User: The target is an Arm DNA-binding domain-containing protein from Pseudomonadota: MALTARQVETARPKEKDYKLSDERGLYLLVKTTGARYWRLKYRIAGKEKKLALGVYPDVSLAEARIKRVKR

The starting binder is a nanobody, numbered sequentially along its chain: QVQLVESGGGLVQAGGSLRLSCAASGSISGINAMGWYRQAPGKQRELVAVILNFRRTNYADSVEGRSTISSDNAKNTVYLQLSSLKPEDTAVYYCNAEREPSEDDDDIYNYWGQGTQVTVSS

The two are predicted to dock like this:
Amino acid sequence: MALTARQVETARPKEKDYKLSDERGLYLLVKTTGARYWRLKYRIAGKEKKLALGVYPDVSLAEARIKRVKR
Amino acid sequence: QVQLVESGGGLVQAGGSLRLSCAASGSISGINAMGWYRQAPGKQRELVAVILNFRRTNYADSVEGRSTISSDNAKNTVYLQLSSLKPEDTAVYYCNAEREPSEDDDDIYNYWGQGTQVTVSS
């Protein structure tokens, strides 16, 4: 299920880091400090790789989705 | 490769104030968060305050309204102003810096200072 902008904005830090998944490998990494990082998980040659797409709120959900399409 | 140097701790009477400083040096590019943790005798280390992306702040409930975190980006320094101090604020205060995760790794590089003692007498 895709993330909403409200879910991203209201994500609060917890005792441990956690992830909020969008679609097609995009997720928001929420740190215990409250920092929120956009990450893209994908596979190449059977190996899982991750890309940093930027820091919320400097990079919005819509912008992160655009970066996901751009390779 | 990040060095953090704390200062400003000491002994203070209840109701008093202190300003803690943490100067960062070394490979500081990519640091997205800096903040303060504290550890009282016999207790676990706990978050006190953090400044994210050098502008957004988060505070622990126990110090909200009694503390202010700020930064001087030109000096790569963050400050924690503590006021209305109580004996339960007695702890070693540690500076922490957090780097954005790199490619292929969600782990965060966290860097710690050696700590500065704050003692609040009643």
């Amino acid at each position: 299920m895709a993330l909403t902008a409200r879910q991203v904005e209201t994500a609060r830090p917890k005792e441990k880091d956690y992830k909020l998944s969008d679609e097609r490998g995009l997720y928001l990494l929420v740190k215990t400090t409250g920092a929120r990082y956009w990450r893209l998980k994908y596979r190449i040659a059977g190996k899982e790789k991750k890309l940093a797409l930027g820091v919320y709120p400097d990079v919005s959900l819509a912008e992160a989705r655009i970066k996901r399409v751009k390779r | 490769q990040v060095q953090l140097v704390e200062s400003g701790g000491g002994l203070v009477q209840a109701g008093g104030s202190l300003r803690l400083s943490c100067a960062a040096s070394g490979s500081i590019s990519g640091i997205n968060a800096m903040g303060w943790y504290r550890q009282a005798p016999g207790k676990q280390r706990e978050l006190v305050a953090v400044i994210l992306n050098f502008r957004r702040t988060n505070y622990a409930d126990s110090v909200e309204g009694r503390s202010t975190i700020s930064s001087d980006n030109a000096k790569n320094t963050v400050y924690l102003q503590l006021s209305s101090l109580k004996p339960e604020d007695t702890a070693v205060y540690y500076c922490n810096a957090e780097r954005e995760p790199s490619e292929d790794d969600d782990d965060i590089y966290n860097y710690w200072g050696q700590g500065t003692q704050v003692t609040v007498s009643s």

Where do they meet?

Expert: The binder's CDR2 sits against target T33, G34 and A35, while its CDR3 runs across target Y37 and R39 toward K50 and L51. All structures and binding effects here are predictions, and none of these binders has been made or tested.

User: What does V50P/N58R do in CDR2? Binder V50 rests on target T33, and binder N58 hydrogen-bonds to that residue's backbone.

Expert: The pair is predicted to weaken binding, so the starting sequence remains the working design. The variant has no reliable bound structure, which leaves the cause open.

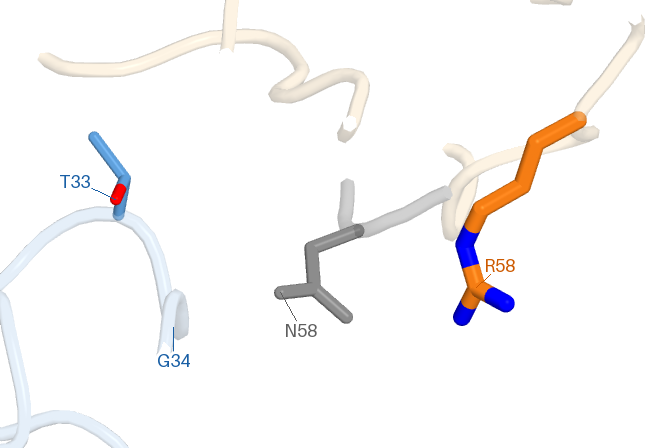
N58R near target T33 and G34, with the variant overlaid on the earlier pose; old side chains are gray, new ones orange and target residues blue. Here and below, any dashes link polar atoms that lie close in one sampled model; the text follows the consensus of the predictions, so the two can differ.

User: And L52I/D104P/D105L? Binder L52 covers target T33, G34 and A35. In CDR3, D104 pairs with target K49 and hydrogen-bonds to the target K50 backbone, while D105's backbone bonds to target R39.

Expert: The predicted effect is negative, and the variant is dropped. Its placement is too uncertain to show which substitution is responsible.

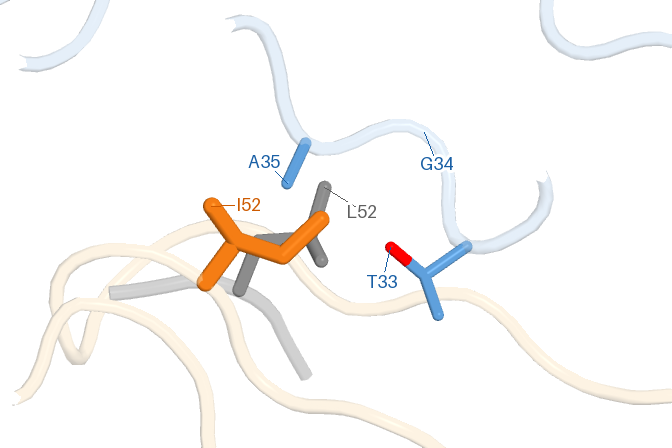
L52I beside target T33, G34 and A35.

User: What about L52I/D104P with E100F? Binder E100, in CDR3, lies against target Y37 and V55.

Expert: This is predicted to strengthen binding and becomes the working design. The binder shifts: F100 spreads over target Y37, A52, G54 and V55, P104 meets target L51, and I52 keeps target G34 and A35. Binder E98 trades its hydrogen bond to target T33 for a salt bridge with target K31. A phenyl ring plausibly suits this largely nonpolar patch better than a carboxylate, though the substitutions share the credit.

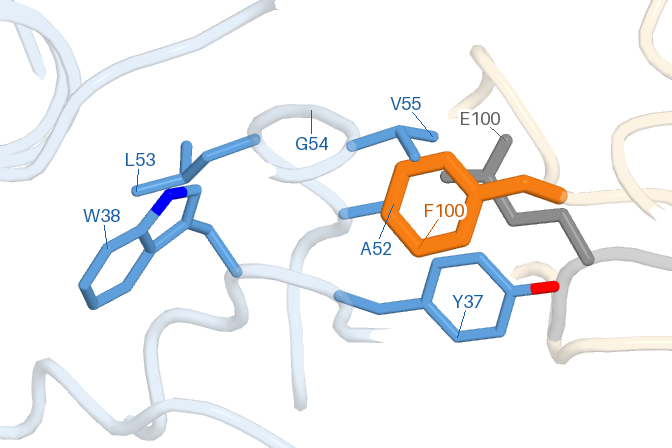
E100F among target Y37, A52, G54 and V55.

User: How does N32G/V50I fare? Binder N32, in CDR1, now hydrogen-bonds to target Y37 and touches target V55, and V50 still meets target T33.

Expert: It is predicted to weaken binding and is set aside. No dependable pose emerges. Glycine cannot make the side-chain bond to target Y37, which may matter, but isoleucine could also contribute.

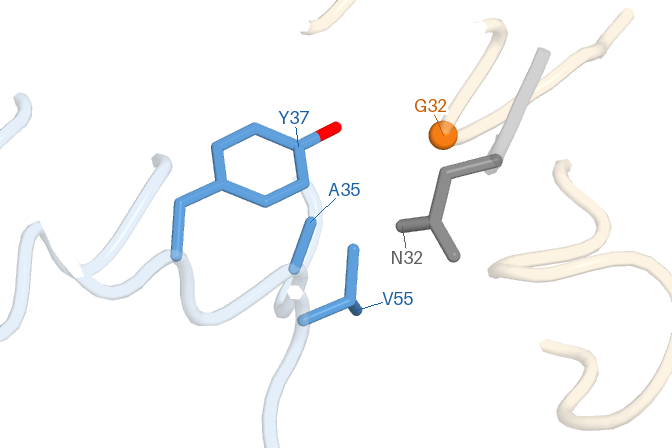
N32G near target A35, Y37 and V55.

User: Take N32W/I52V/N53Y. Binder N32 holds target Y37, I52 lies on target G34 and A35, and N53 only grazes target D58.

Expert: The predicted effect is strongly negative, so none is kept. The binder cannot be placed with confidence. Crowding by the new aromatic rings and reduced reach from valine are both possible explanations.

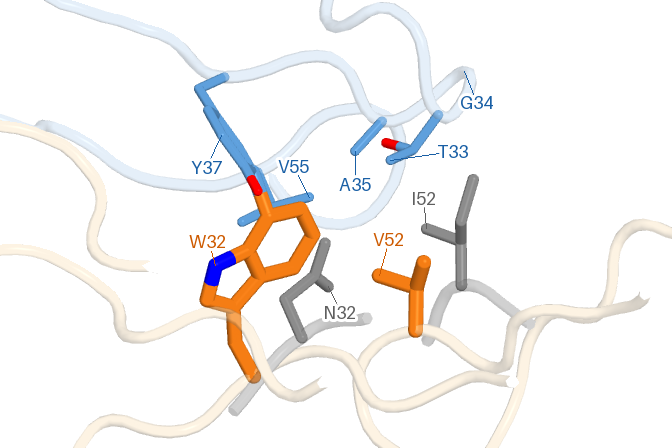
N32W and I52V near target G34, A35, Y37 and V55.

User: What happens with F100W/D106F? Binder F100 covers the patch from target Y37 to V55, while D106, since the shift, only brushes target K50.

Expert: Binding is predicted to weaken, and the working design stands. Tryptophan may be too large for the patch, but with an uncertain pose and a second substitution, that is a guess.

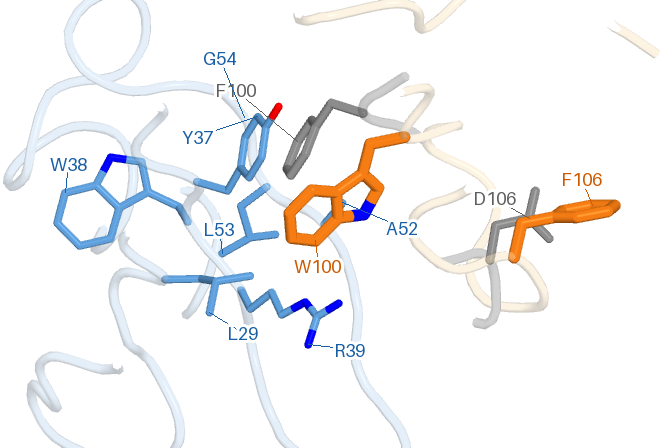
F100W and D106F near target L29, Y37, R39 and A52.

User: And I52L/I108S? This restores the binder's leucine beside target G34 and A35, and replaces CDR3's I108, which leans on target Y37 and R39.

Expert: The pair is predicted to weaken binding sharply and is discarded. There is no trustworthy pose, though small, polar serine would probably cover the target Y37 ring poorly.

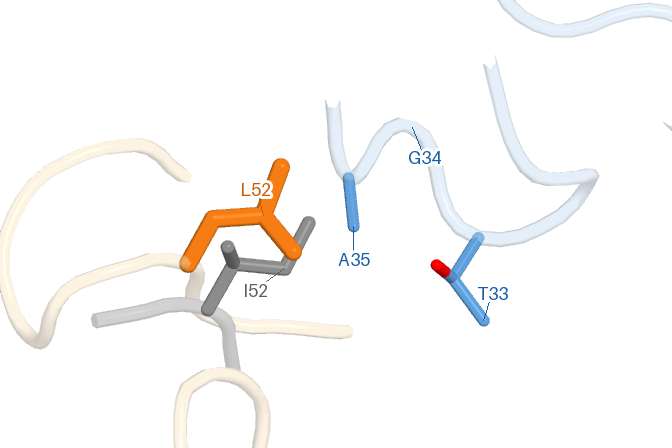
I52L beside target T33, G34 and A35.

User: Consider V50L/N58L/D107N. Binder V50 and N58 both contact target T33, and D107, in CDR3, forms salt bridges with target R39 and K50.

Expert: A large negative effect is predicted, and the variant is left behind without a settled pose. Asparagine lacks the charge for those salt bridges, and leucine's side chain cannot hydrogen-bond, so either loss could contribute.

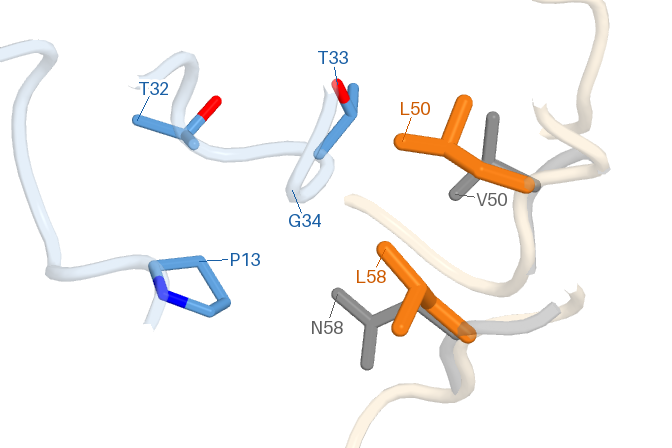
N58L and V50L near target P13, T32 and T33, overlaid on the earlier pose.

User: What does D105L do alone? Binder D105 now sits at the fringe of target Y42, K49 and K50.

Expert: It is predicted to strengthen binding greatly and joins the working design. L105 settles on target L51, and binder P104 gains a backbone-to-backbone hydrogen bond with target A52, although I108 loses touch with target R39. Replacing a loosely engaged charge with a hydrophobic contact probably seats the loop better. The same substitution appeared in an earlier losing variant that lacked F100, so its value may depend on context.

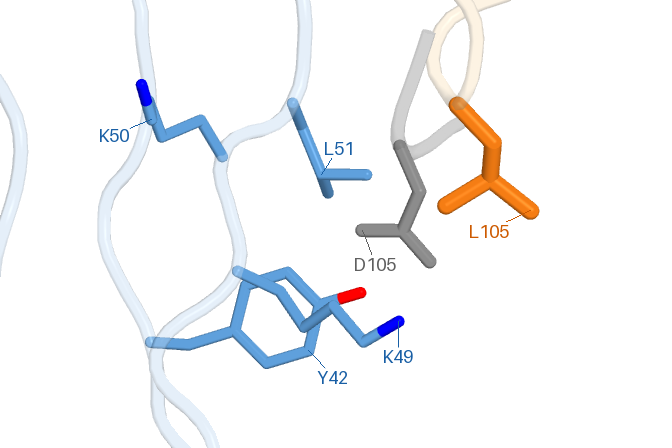
D105L near target Y42, K49, K50 and L51.

User: How about I28T/F100Y/Y109K? Binder I28 in CDR1 and Y109 in CDR3 make no lasting target contact, while F100 lies on target Y37 and the stretch from A52 to V55.

Expert: The predicted effect is negative, so the working design is unchanged. T28 and K109 stay off the target. Y100 hydrogen-bonds to the backbone of target W38, L53 and G54 but stops packing against L53, and binder D107 loses its salt bridge to target R39. Tyrosine is the likeliest cause, being the only substitution at the interface.

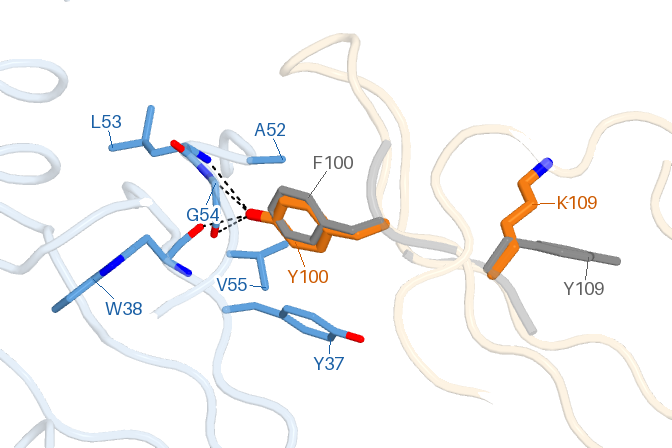
F100Y and Y109K, with target Y37, W38, L53 and G54.

User: And I108M by itself? Binder I108 rests against target Y37.

Expert: It is predicted to weaken binding severely and is not kept. The pose becomes unreliable. Since methionine is also hydrophobic, the position seems to depend on isoleucine's compact, branched shape.

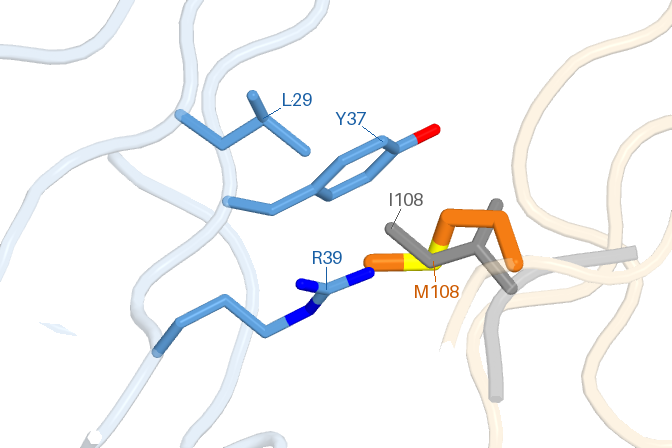
I108M near target L29, Y37 and R39.

User: What about V50P/E103N? Binder V50 touches target T33, and E103, in CDR3, skims target A52.

Expert: The predicted effect is positive, and both enter the working design. P50 keeps the target T33 contact, while N103 has no stable partner. Binder D107 picks up a salt bridge with target K50, and binder R56 no longer sits near the like charge of target R36. These electrostatic changes may help, but neither substitution can be credited separately.

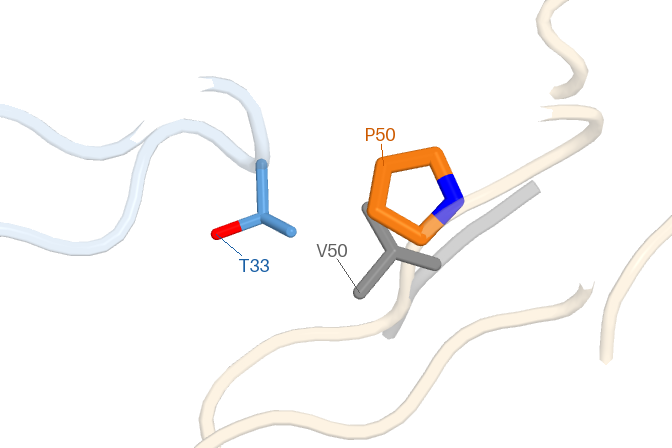
V50P beside target T33.

User: Then R56I/N58R/Y109K? In CDR2, binder R56 now forms a salt bridge with target D58, while binder N58, like Y109, has no persistent contact.

Expert: Together they are predicted to strengthen binding and are carried forward. R58 lies against target P13 and hydrogen-bonds to the backbone of target T32 and T33, and the binder's framework L47 reaches T33. I56 and K109 make no regular contact, and the salt bridges to target D58 and K50 are lost. Arginine's long reach may outweigh those losses, though it is not isolated. V50P/N58R fared poorly in the starting sequence, which again suggests that context matters.

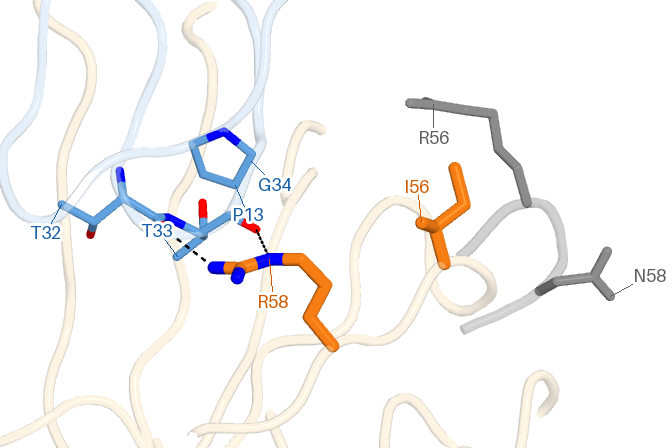
N58R and R56I with target P13, T32 and T33, the previous binder overlaid on the new pose.

User: What does P50L/F100Y/D107E do? Binder P50 meets target T33, F100 covers target Y37 and A52 to V55, and D107 pairs with target R39.

Expert: Predicted binding weakens markedly, and the variant is dropped. Every side chain grows, which could strain the fit, but no credible pose is available to show it.

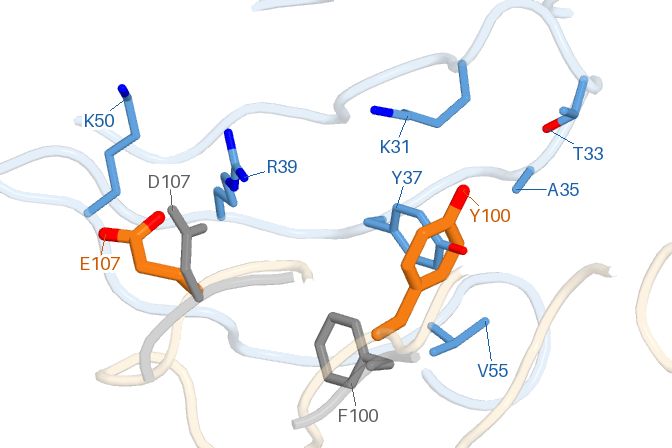
F100Y and D107E near target Y37, R39 and K50, overlaid on the earlier pose.

User: And P50S/I52L/I108L? Binder P50 and I52 span target T33 to A35, and I108 sits on target Y37.

Expert: The predicted effect is large and negative, so the working design stays. S50 hydrogen-bonds to the target T33 backbone, while binder R58 loses its own bond there. L52 adds contact with target T33, and L108 with target R39. Serine may displace arginine, but the contacts hardly explain so large a drop.

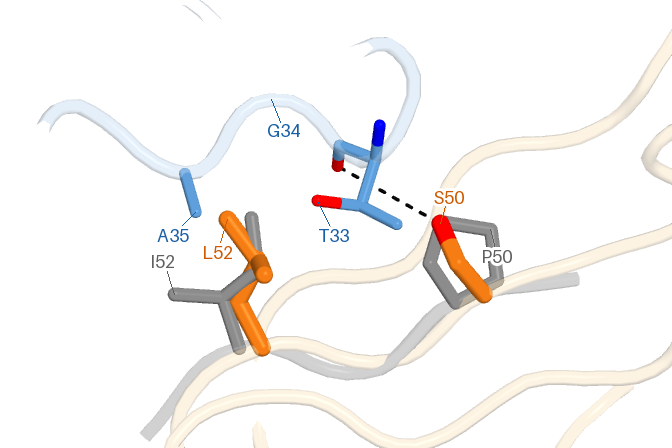
I52L and P50S beside target T33, G34 and A35.

User: How does N32F/I108M compare? Both binder residues touch target Y37, and N32 also hydrogen-bonds to it.

Expert: It is predicted to weaken binding substantially and is set aside. F32 contacts target A35, Y37 and V55 without the hydrogen bond, and M108 touches target Y37 and R39. Methionine was already unfavorable alone, so phenylalanine's share is unclear.

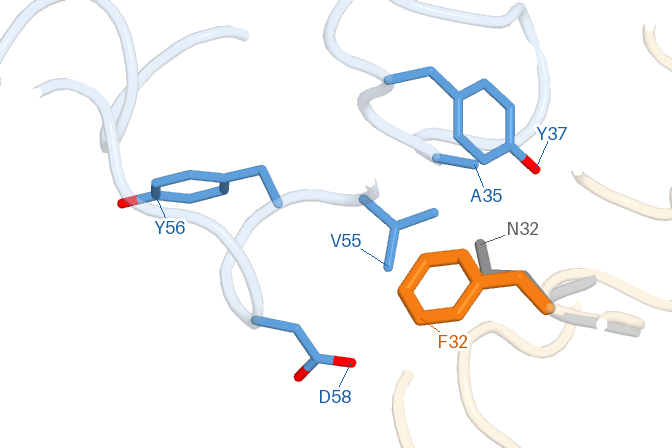
N32F near target A35, Y37 and V55.

User: What about F100Y alone, where the binder's ring lies on target Y37 and A52 to V55?

Expert: The predicted effect is negative, and phenylalanine stays. Y100 again bonds to the backbone of target W38, L53 and G54 while giving up packing on L53. Those bonds probably fail to repay the cost of stripping water from the hydroxyl and fitting it in.

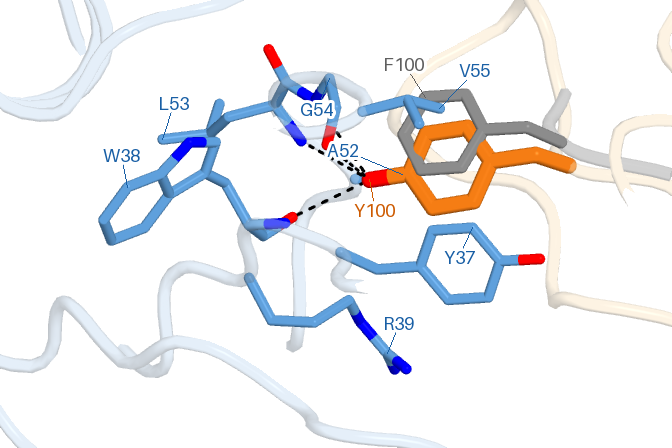
F100Y among target Y37, W38, L53 and G54.

User: And P101G/P104G in CDR3? Binder P101 rests on target A52, and P104 makes a backbone hydrogen bond to it.

Expert: The pair is predicted to weaken binding considerably and is not adopted. G104 keeps the backbone bond, but G101 loses contact. Binder F100 slips off target L53, and N32 loses its bond to target Y37, despite added contacts with target V55 and R39. The prolines probably hold the loop in a shape that flexible glycines cannot maintain.

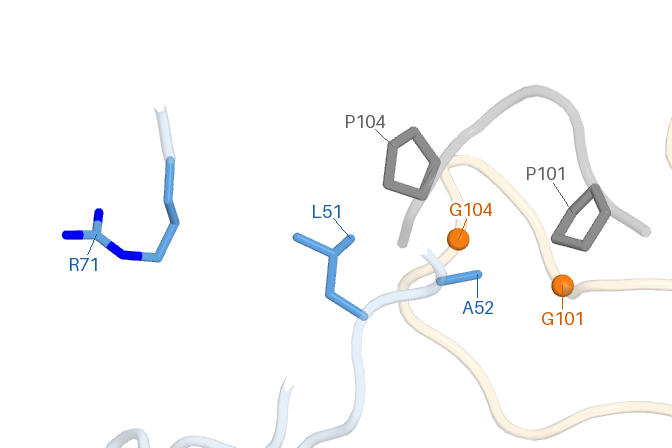
P104G and P101G near target L51, A52 and R71.

User: What of N32R/R58P/F100L? Binder N32 bonds to target Y37, R58 to the backbone of target T32 and T33, and F100 fills the patch beside target V55.

Expert: A strongly negative effect is predicted, and the working design is retained. The pose is undetermined. Proline cannot supply arginine's hydrogen bonds and leucine covers less than phenylalanine, but the individual costs are unknown.

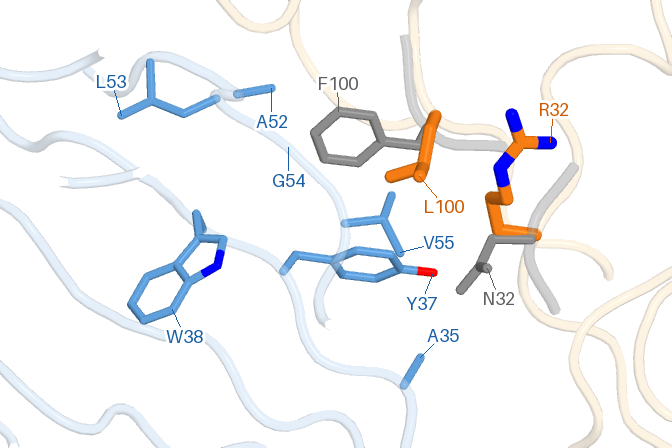
F100L and N32R near target Y37, A52 and V55, overlaid on the earlier pose.

User: Which design comes out best overall?

Expert: The one carrying V50P/L52I/R56I/N58R/E100F/E103N/D104P/D105L/Y109K. It is predicted to bind far more strongly than the start, with a confidently modelled interface.

Its sequence is: QVQLVESGGGLVQAGGSLRLSCAASGSISGINAMGWYRQAPGKQRELVAPIINFRITRYADSVEGRSTISSDNAKNTVYLQLSSLKPEDTAVYYCNAERFPSNPLDDIKNYWGQGTQVTVSS

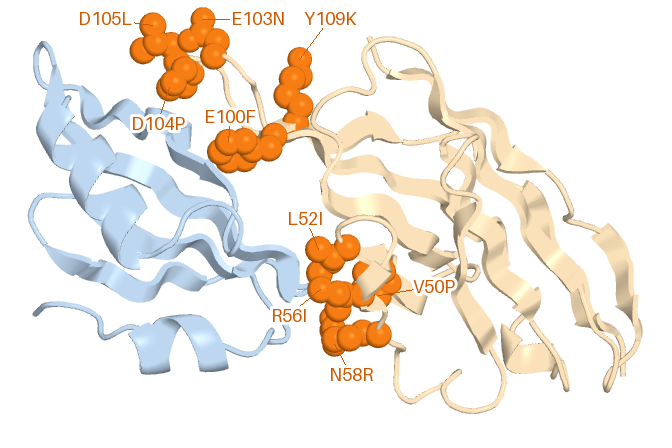
The whole final complex, with the target pale blue, the binder pale orange and side chains that differ from the start as orange spheres.

User: So what does this target want from a binder?

Expert: The predictions favor closely fitted hydrophobic side chains in CDR3: F100 over target Y37 and A52 to V55, L105 on target L51, and I108 on target Y37. These positions have the clearest evidence, from single substitutions. Binder P101 and P104 appear to shape the loop against target A52.

Around that core, the favored design keeps polar partners: binder N32 and E98 bond to target Y37, E98 pairs with target K31, and D107 with target R39. In CDR2, compact P50 and I52 cover target T33 to A35, helped by framework L47, while long R58 donates hydrogen bonds to the target T32 and T33 backbone. The evidence for these is less direct.

The predictions disfavor tyrosine at binder position 100, methionine at 108, aspartate at 105 in this pose, and glycines replacing both CDR3 prolines. Every variant that replaces binder N32 also loses ground, though always with other substitutions. Extra contacts alone are a poor guide, since several variants add them and are still predicted to bind more weakly.